# A minibinder against a Gemmatimonadota coiled coil protein

Our target is a coiled coil domain-containing protein from Gemmatimonadota.

Target sequence: MDWKAKFQDVLTDLERERDELRVRMHLAKAEARDELAKLDEKLDELRFRAGAARTEAKSAMGEIGEAAGRLADEIREGYDRVRKTL

Starting binder: SEEAYIIIMKEGLEILKEMIDTLKEIIIEQAKDKGKLSDSLLKKLDRIKKKASSILKEAKKTDDPDKLVDFLSKMVKLLKKAIDKL

The two are predicted to dock like this:
Amino acid sequence: MDWKAKFQDVLTDLERERDELRVRMHLAKAEARDELAKLDEKLDELRFRAGAARTEAKSAMGEIGEAAGRLADEIREGYDRVRKTL
Amino acid sequence: SEEAYIIIMKEGLEILKEMIDTLKEIIIEQAKDKGKLSDSLLKKLDRIKKKASSILKEAKKTDDPDKLVDFLSKMVKLLKKAIDKL
């Protein structure tokens, strides 16, 4: 299995662990939950950048891939802004 | 590009190491609050932290994407071990 395929598998495994973390975060004090949420947001940004890198490598239509990646980033940033104001 | 993946994997390793450090602190505090802090738990958490630190140190020495993805896989497994103790 080439490293790009392994990387996608690792990202999938990471998403599973992030989901489990979110279930268990109710056990943490507020300050610790805020720190974990900040790190989780950075992983979301990383995931979108990884998607953009994959789209660029696969597509001769890189401009279409960048537009899709930019839209996904805008949606995530909008969601993050809502989360922070709650 | 391959360079984009290398940057992403190295940043991912740093973020995951920070998450493991934060989880260790939370697990210790929760165990103290419950009167369940033990030498066995401390040893397991210390081992997880030391392995995570070693992975990050070795990852900084290379740009080989095959090695970096293997490091990332190992770091996600360490994250899982930490979450399981939460």

Every structure and binding outcome here is a computed prediction, and none comes from an experiment.

## The central hydrophobic patch and its borders

We begin with E11G/L79A. On the binder's first helix, E11 forms a salt bridge with target R49, while L79, on its third, grazes target L14 and E17. The predicted interface is far worse than that of the starting design, which remains our parent, the design to beat. No reliable pose emerges. Glycine may cost both the salt bridge and helix stability, but this round cannot separate the two mutations.

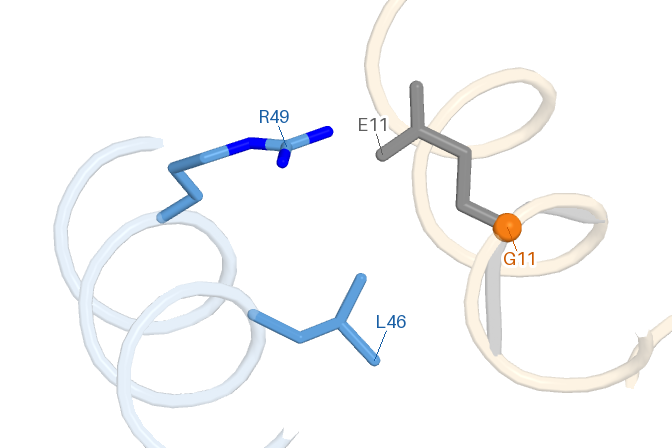
E11G laid onto the parent's pose near target L46 and R49, with the old side chain gray, the new one orange and target residues blue. Only one of the repeated predictions is pictured each time, with dashes for its possible hydrogen bonds; some don't hold up in repeat predictions, and the text doesn't count them.

Next comes G12Y/T22I/L23I/K51D. Binder G12 hardly reaches target L46, T22 rests on target E35 and L36, and L23 also meets that leucine. Binder K51, on helix 2, has no lasting contact. Here the mutations raise predicted binding, and this becomes the parent.

The new Y12 lies against target F7, L11, L14, L43 and L46 and hydrogen-bonds to the backbone of R47. Binder I22 keeps the old contacts, I23 meets target L21, and D51 stays out of the interface. A ring filling empty hydrophobic space is an attractive explanation, although four things change at once.

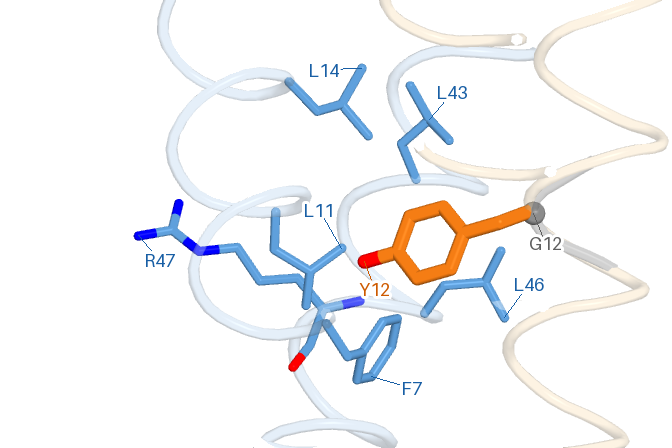
G12Y among target F7, L11, L14, L43, L46 and R47.

Now take S73A, where a helix 3 serine brushes target V10. The modeled complex suggests essentially unchanged binding, so we keep the parent. Alanine touches that valine just as lightly, so the hydroxyl probably contributes little.

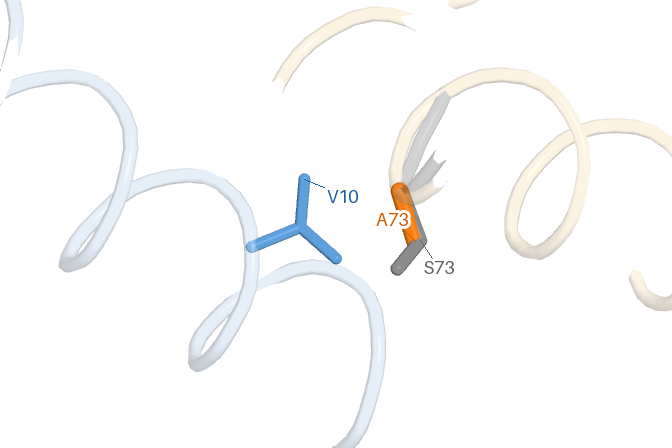
S73A beside target V10.

In E11Q/L16V, the binder's glutamate starts out against target L46 and paired with R49, and its leucine against target L14 and L43. The variant is predicted to underperform the parent. Q11 holds no steady contact, V16 keeps only target L14, and nearby binder residues lose contacts with target L36 and L39. The missing charge, the shorter side chain or both could be responsible.

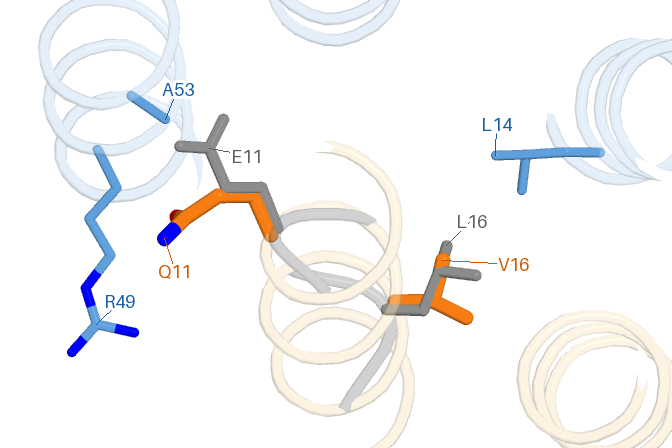
E11Q/L16V near target L14, R49 and A53, with the parent laid onto the new pose.

Y12N replaces only the tyrosine that spans the target's F7 and surrounding leucines. It is predicted to be highly detrimental to binding. Asparagine just skims target F7, the pose shifts, and binder I8 leaves target R49 and A50. We can infer that a small polar side chain cannot stand in for the ring on this hydrophobic patch.

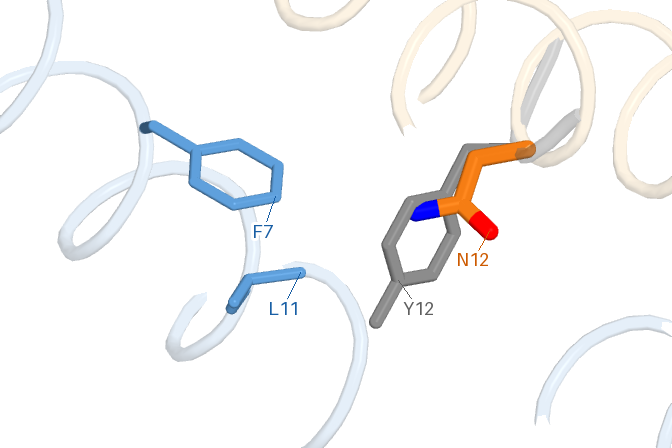
Y12N near target F7 and L11, with the parent laid onto the new pose.

Consider M9I/I15T. Binder M9 touches target W3 and F7, and I15 sits against target L39, K42, L43 and L46. With both mutations in place, the target is expected to be engaged better, and we carry them forward. I9 keeps only target F7, while T15 keeps all its partners except target L46. The contacts do not explain the gain.

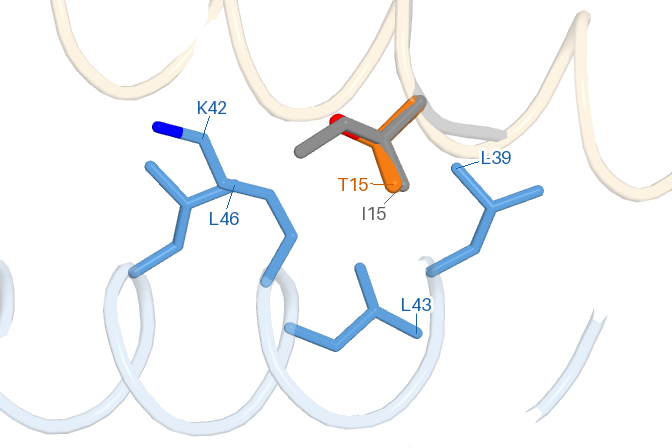
I15T among target L39, K42, L43 and L46.

L16W/D33E changes the binder leucine lying on target L14 and L43, along with an aspartate just within reach of target K29. The predicted interface is far worse than the parent's. W16 adds target R18 and E33 gains a salt bridge to target K29, but binder M19, I23 and V76 lose target L43, L36 and D13, respectively. The bulky tryptophan may be wedging its neighbors away.

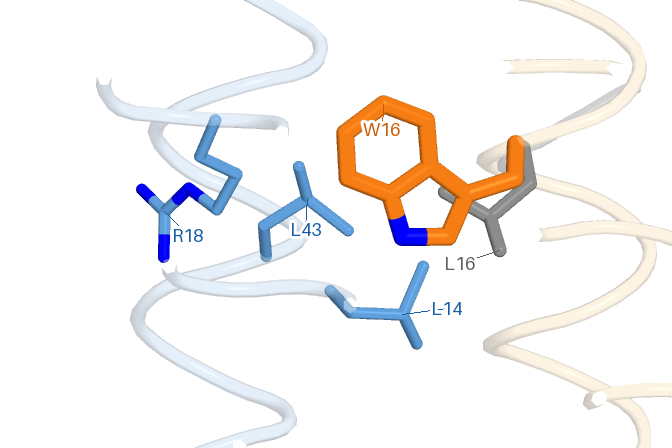
L16W with target L14, R18 and L43.

## The two ends of the site and the helices between them

D84K reverses a charge at the end of binder helix 3, where the backbone hydrogen-bonds to target R24. Predicted binding holds about steady, and the parent stays. Lysine makes the same bond, presumably because a backbone contact depends little on the side chain.

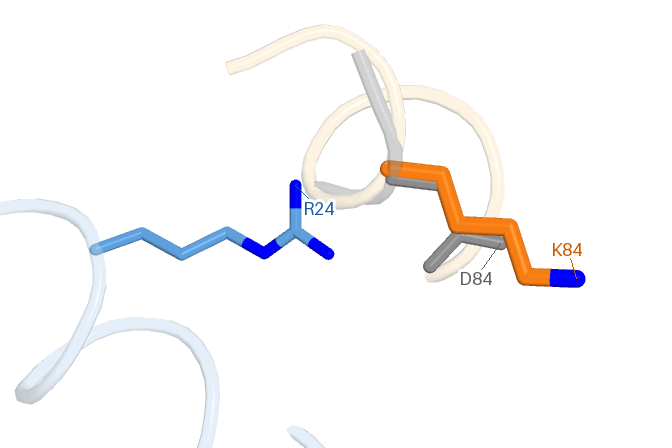
D84K beside target R24.

Our next round is Y5F/E11P/I26V/L72Q. Binder Y5 touches target W3, K4, F7 and A53, and E11 now pairs with target K42 and R49. Binder I26 meets target M25 and A32, and L72 meets target F7 and V10. The model suggests much looser binding.

F5 keeps only target W3 and F7, V26 keeps target M25, and Q72 retains both partners. P11 gives up the salt bridges and meets target A68, while binder Y12 loses its hydrogen bond. Proline within a helix is the natural suspect, though it is not tested alone.

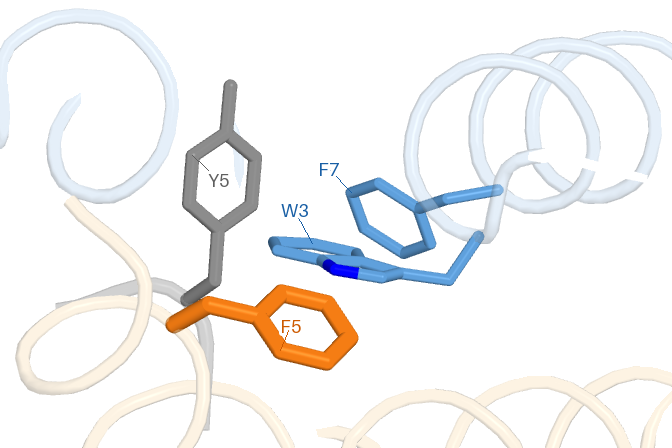
Y5F near target W3 and F7, with the parent laid onto the new pose.

What about I26S alone, replacing that same isoleucine against target M25 and A32? This binder is predicted to outperform the parent and takes its place. Serine only brushes target A28 and A32, but binder I22 now rests on target A32, and E29 on target K29. A smaller residue may let this end of the helix settle against the target's loop.

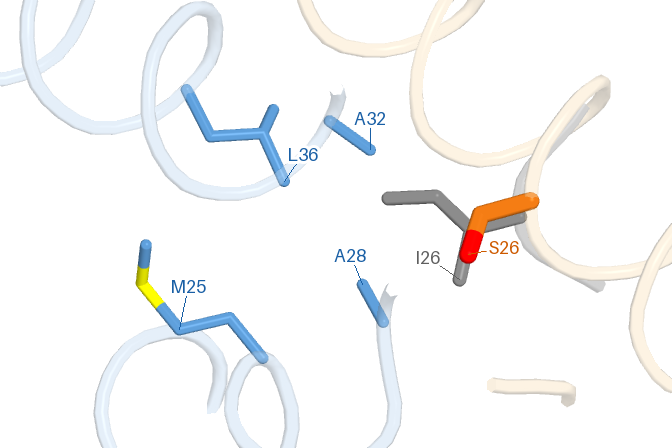
I26S near target M25, A28, A32 and L36.

I8W/E18Q/D66T/V76T involves both contacting helices. Binder I8 lies on target R49 and A50, E18 on target L39, D66 on target W3, and V76 on target D13 and L14. The set is predicted to harm binding. W8 adds target A53 as binder Y5 loses it, T66 only grazes its partner, and Q18 and T76 keep theirs. Crowding by tryptophan or added polarity at position 76 might contribute.

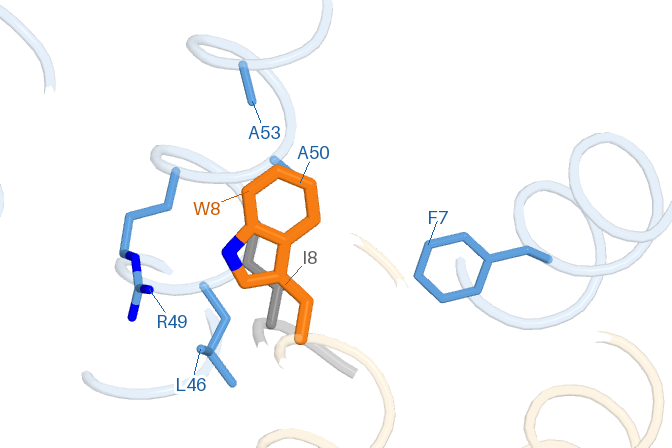
I8W with target F7, L46, R49, A50 and A53.

D84F returns to the binder residue whose backbone bonds to target R24. With phenylalanine there, the modeled target is engaged about as well as by the parent, which we retain. The bond persists, again suggesting that the side chain matters little.

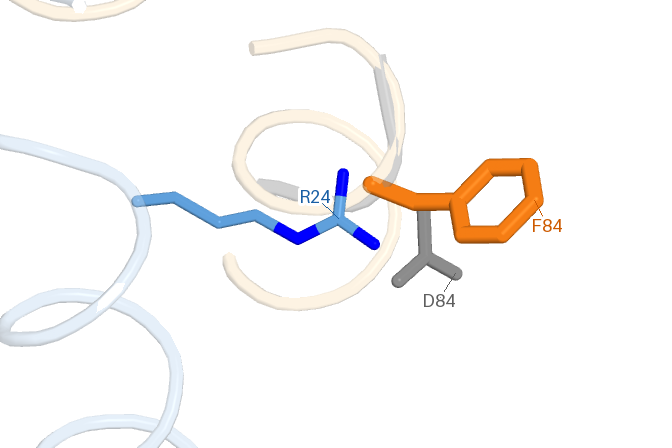
D84F beside target R24.

Now Y12W/I22V/D33N/V76D. Binder Y12 covers the central patch, I22 touches target A32, E35 and L36, D33 pairs with target K29, and V76 lies on target D13 and L14. The computed interface is likely worse than the parent's.

W12 loses target L43 and the hydrogen bond to target R47, V22 keeps its contacts, and N33 loses the salt bridge. D76 puts a negative charge near target D13 and E17. Repulsion is plausible, but the lost bonds may matter too.

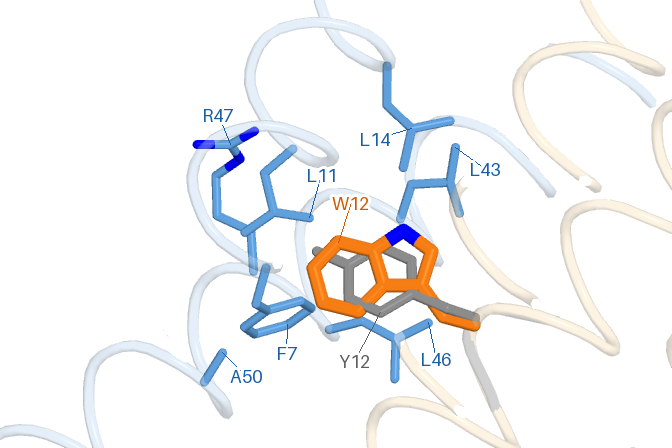
Y12W among target F7, L11, L14, L43, L46, R47 and A50.

## Along the target's first helix

P65S replaces a binder proline resting on target W3. Here predicted binding stays level, and the parent is unchanged. Serine keeps the contact and binder E2 also reaches the tryptophan, so the proline ring seems dispensable.

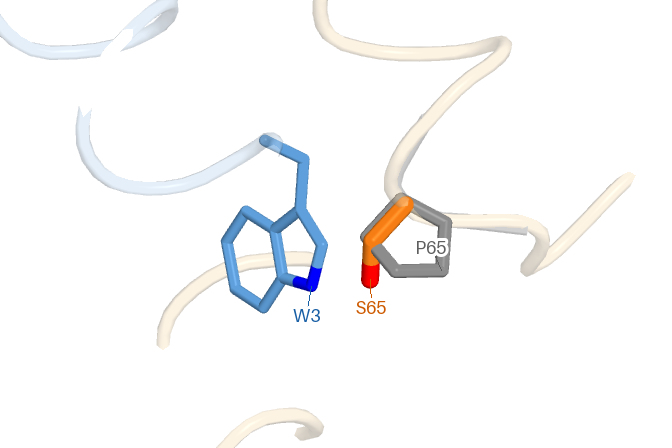
P65S beside target W3.

L79A now comes alone, trimming the leucine that grazes target L14 and E17. The modeled complex suggests no real change in binding, and we keep leucine. Alanine has no steady contact. This points toward E11G as the problem in our opening round, though the parent has changed since then.

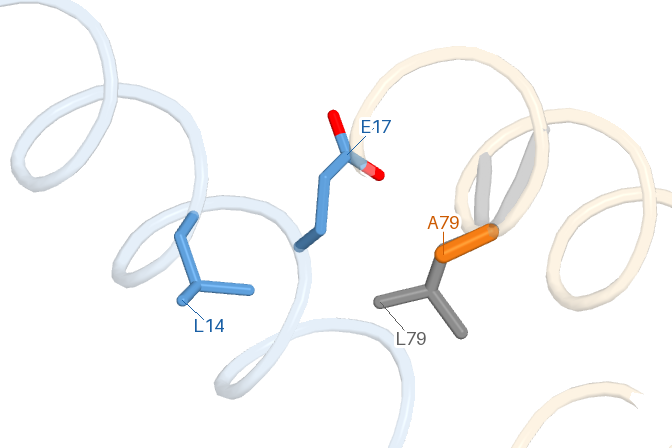
L79A near target L14 and E17.

I9M restores the original methionine where isoleucine touches target F7. The variant is predicted to perform like the parent, so isoleucine stays. Methionine regains target W3 to no evident benefit, which hints that I15T drove the earlier paired gain.

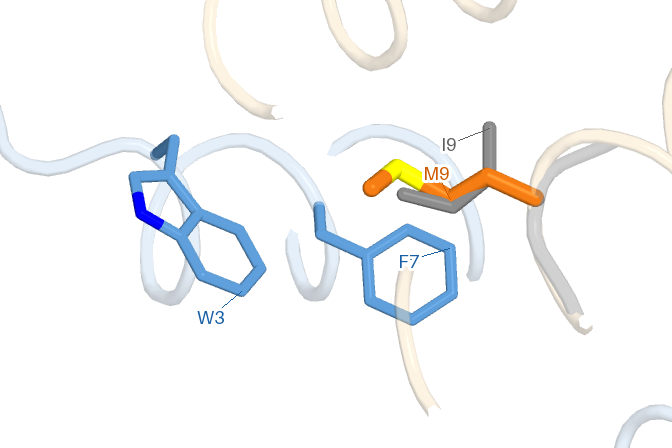
I9M with target W3 and F7.

In Q30M/V69T/S73A/L86Y, the binder's glutamine starts out bonded to the backbone of target L27, and its valine lies on target W3, K6 and F7. Its serine brushes target V10, and its terminal leucine meets target R24. The set is predicted to be neutral and is not kept.

M30 trades the bond for packing, T69 loses target W3, A73 stays marginal, and Y86 adds target L27 and A28. These changes may each be small, or they may cancel.

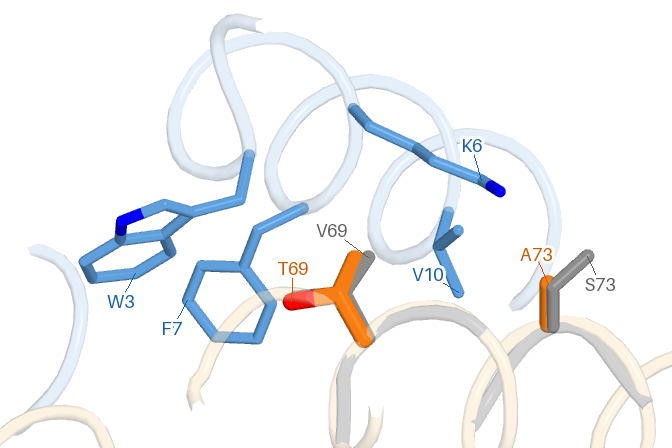
V69T/S73A with target W3, K6, F7 and V10.

## The target's loop and second helix

I8E/E29N alters the binder isoleucine on target R49 and A50 and the glutamate paired with target K29. With these in place, the target is expected to be engaged less well. E8 merely skims target L46 and A50, forming no salt bridge to R49, and N29 loses steady contact. Lost packing and lost charge pairing are both reasonable explanations.

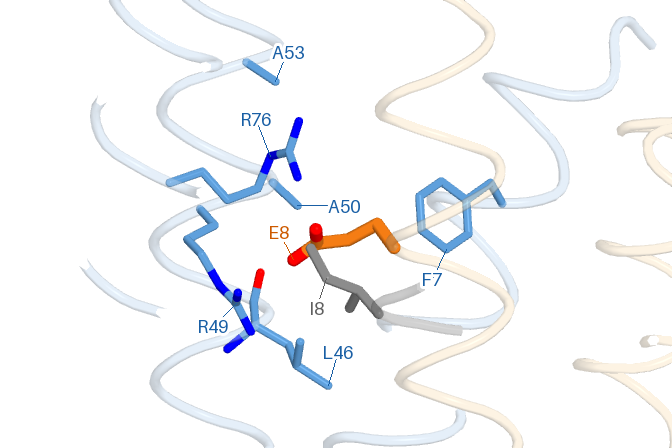
I8E with target F7, L46, R49, A50, A53 and R76.

M19I changes a binder methionine lying on target L39 and L43. The predicted interface is about equal to the parent's, so methionine stays. Isoleucine adds target L36, but binder I23 loses that contact, and Q30 and D33 lose their polar links to the target. Gains and losses may balance.

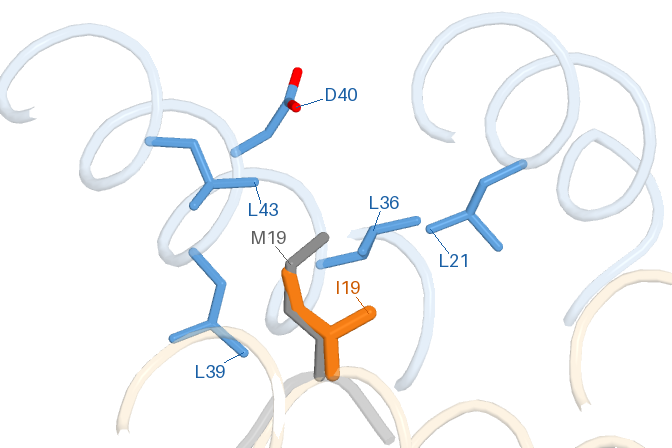
M19I among target L21, L36, L39, D40 and L43.

## The whole interface

Our best design carries M9I/G12Y/I15T/T22I/L23I/I26S/K51D. It has a confidently modeled interface and is predicted to bind far better than the start.

Final binder: SEEAYIIIIKEYLETLKEMIDIIKESIIEQAKDKGKLSDSLLKKLDRIKKDASSILKEAKKTDDPDKLVDFLSKMVKLLKKAIDKL

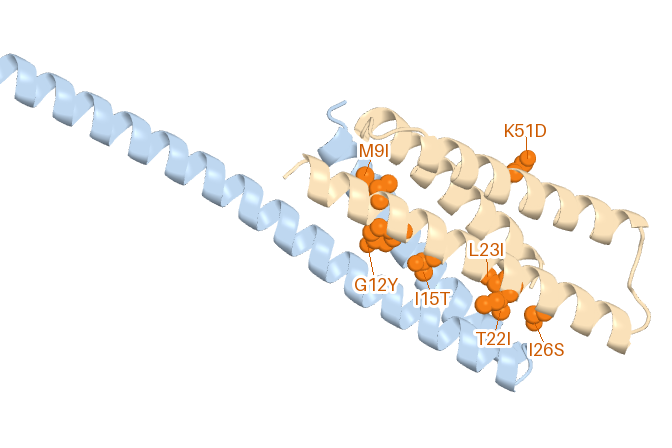
The final complex, with the target pale blue, the binder pale orange and side chains that differ from the start as orange spheres.

So what does this target want? The predictions favor tyrosine at binder position 12, covering the hydrophobic patch and bonding to the backbone of target R47. Around it, they favor the binder's aromatic Y5 and medium-sized hydrophobic residues at 8, 9, 16, 19, 22 and 23, supported by L72 and V76 on helix 3. Smaller side chains have a place too: serine at 26 and probably threonine at 15.

At the borders, the favored binder keeps E11 facing target K42 and R49, and E29 and D33 facing target K29. Binder positions 65, 73, 79 and 84 tolerate the substitutions tried.

The predictions argue most directly against a small polar residue at binder position 12. With less certainty, because these mutations come in groups, they also disfavor glycine, proline or loss of charge at 11, tryptophan or valine at 16, tryptophan or glutamate at 8, and a polar or acidic residue at 76.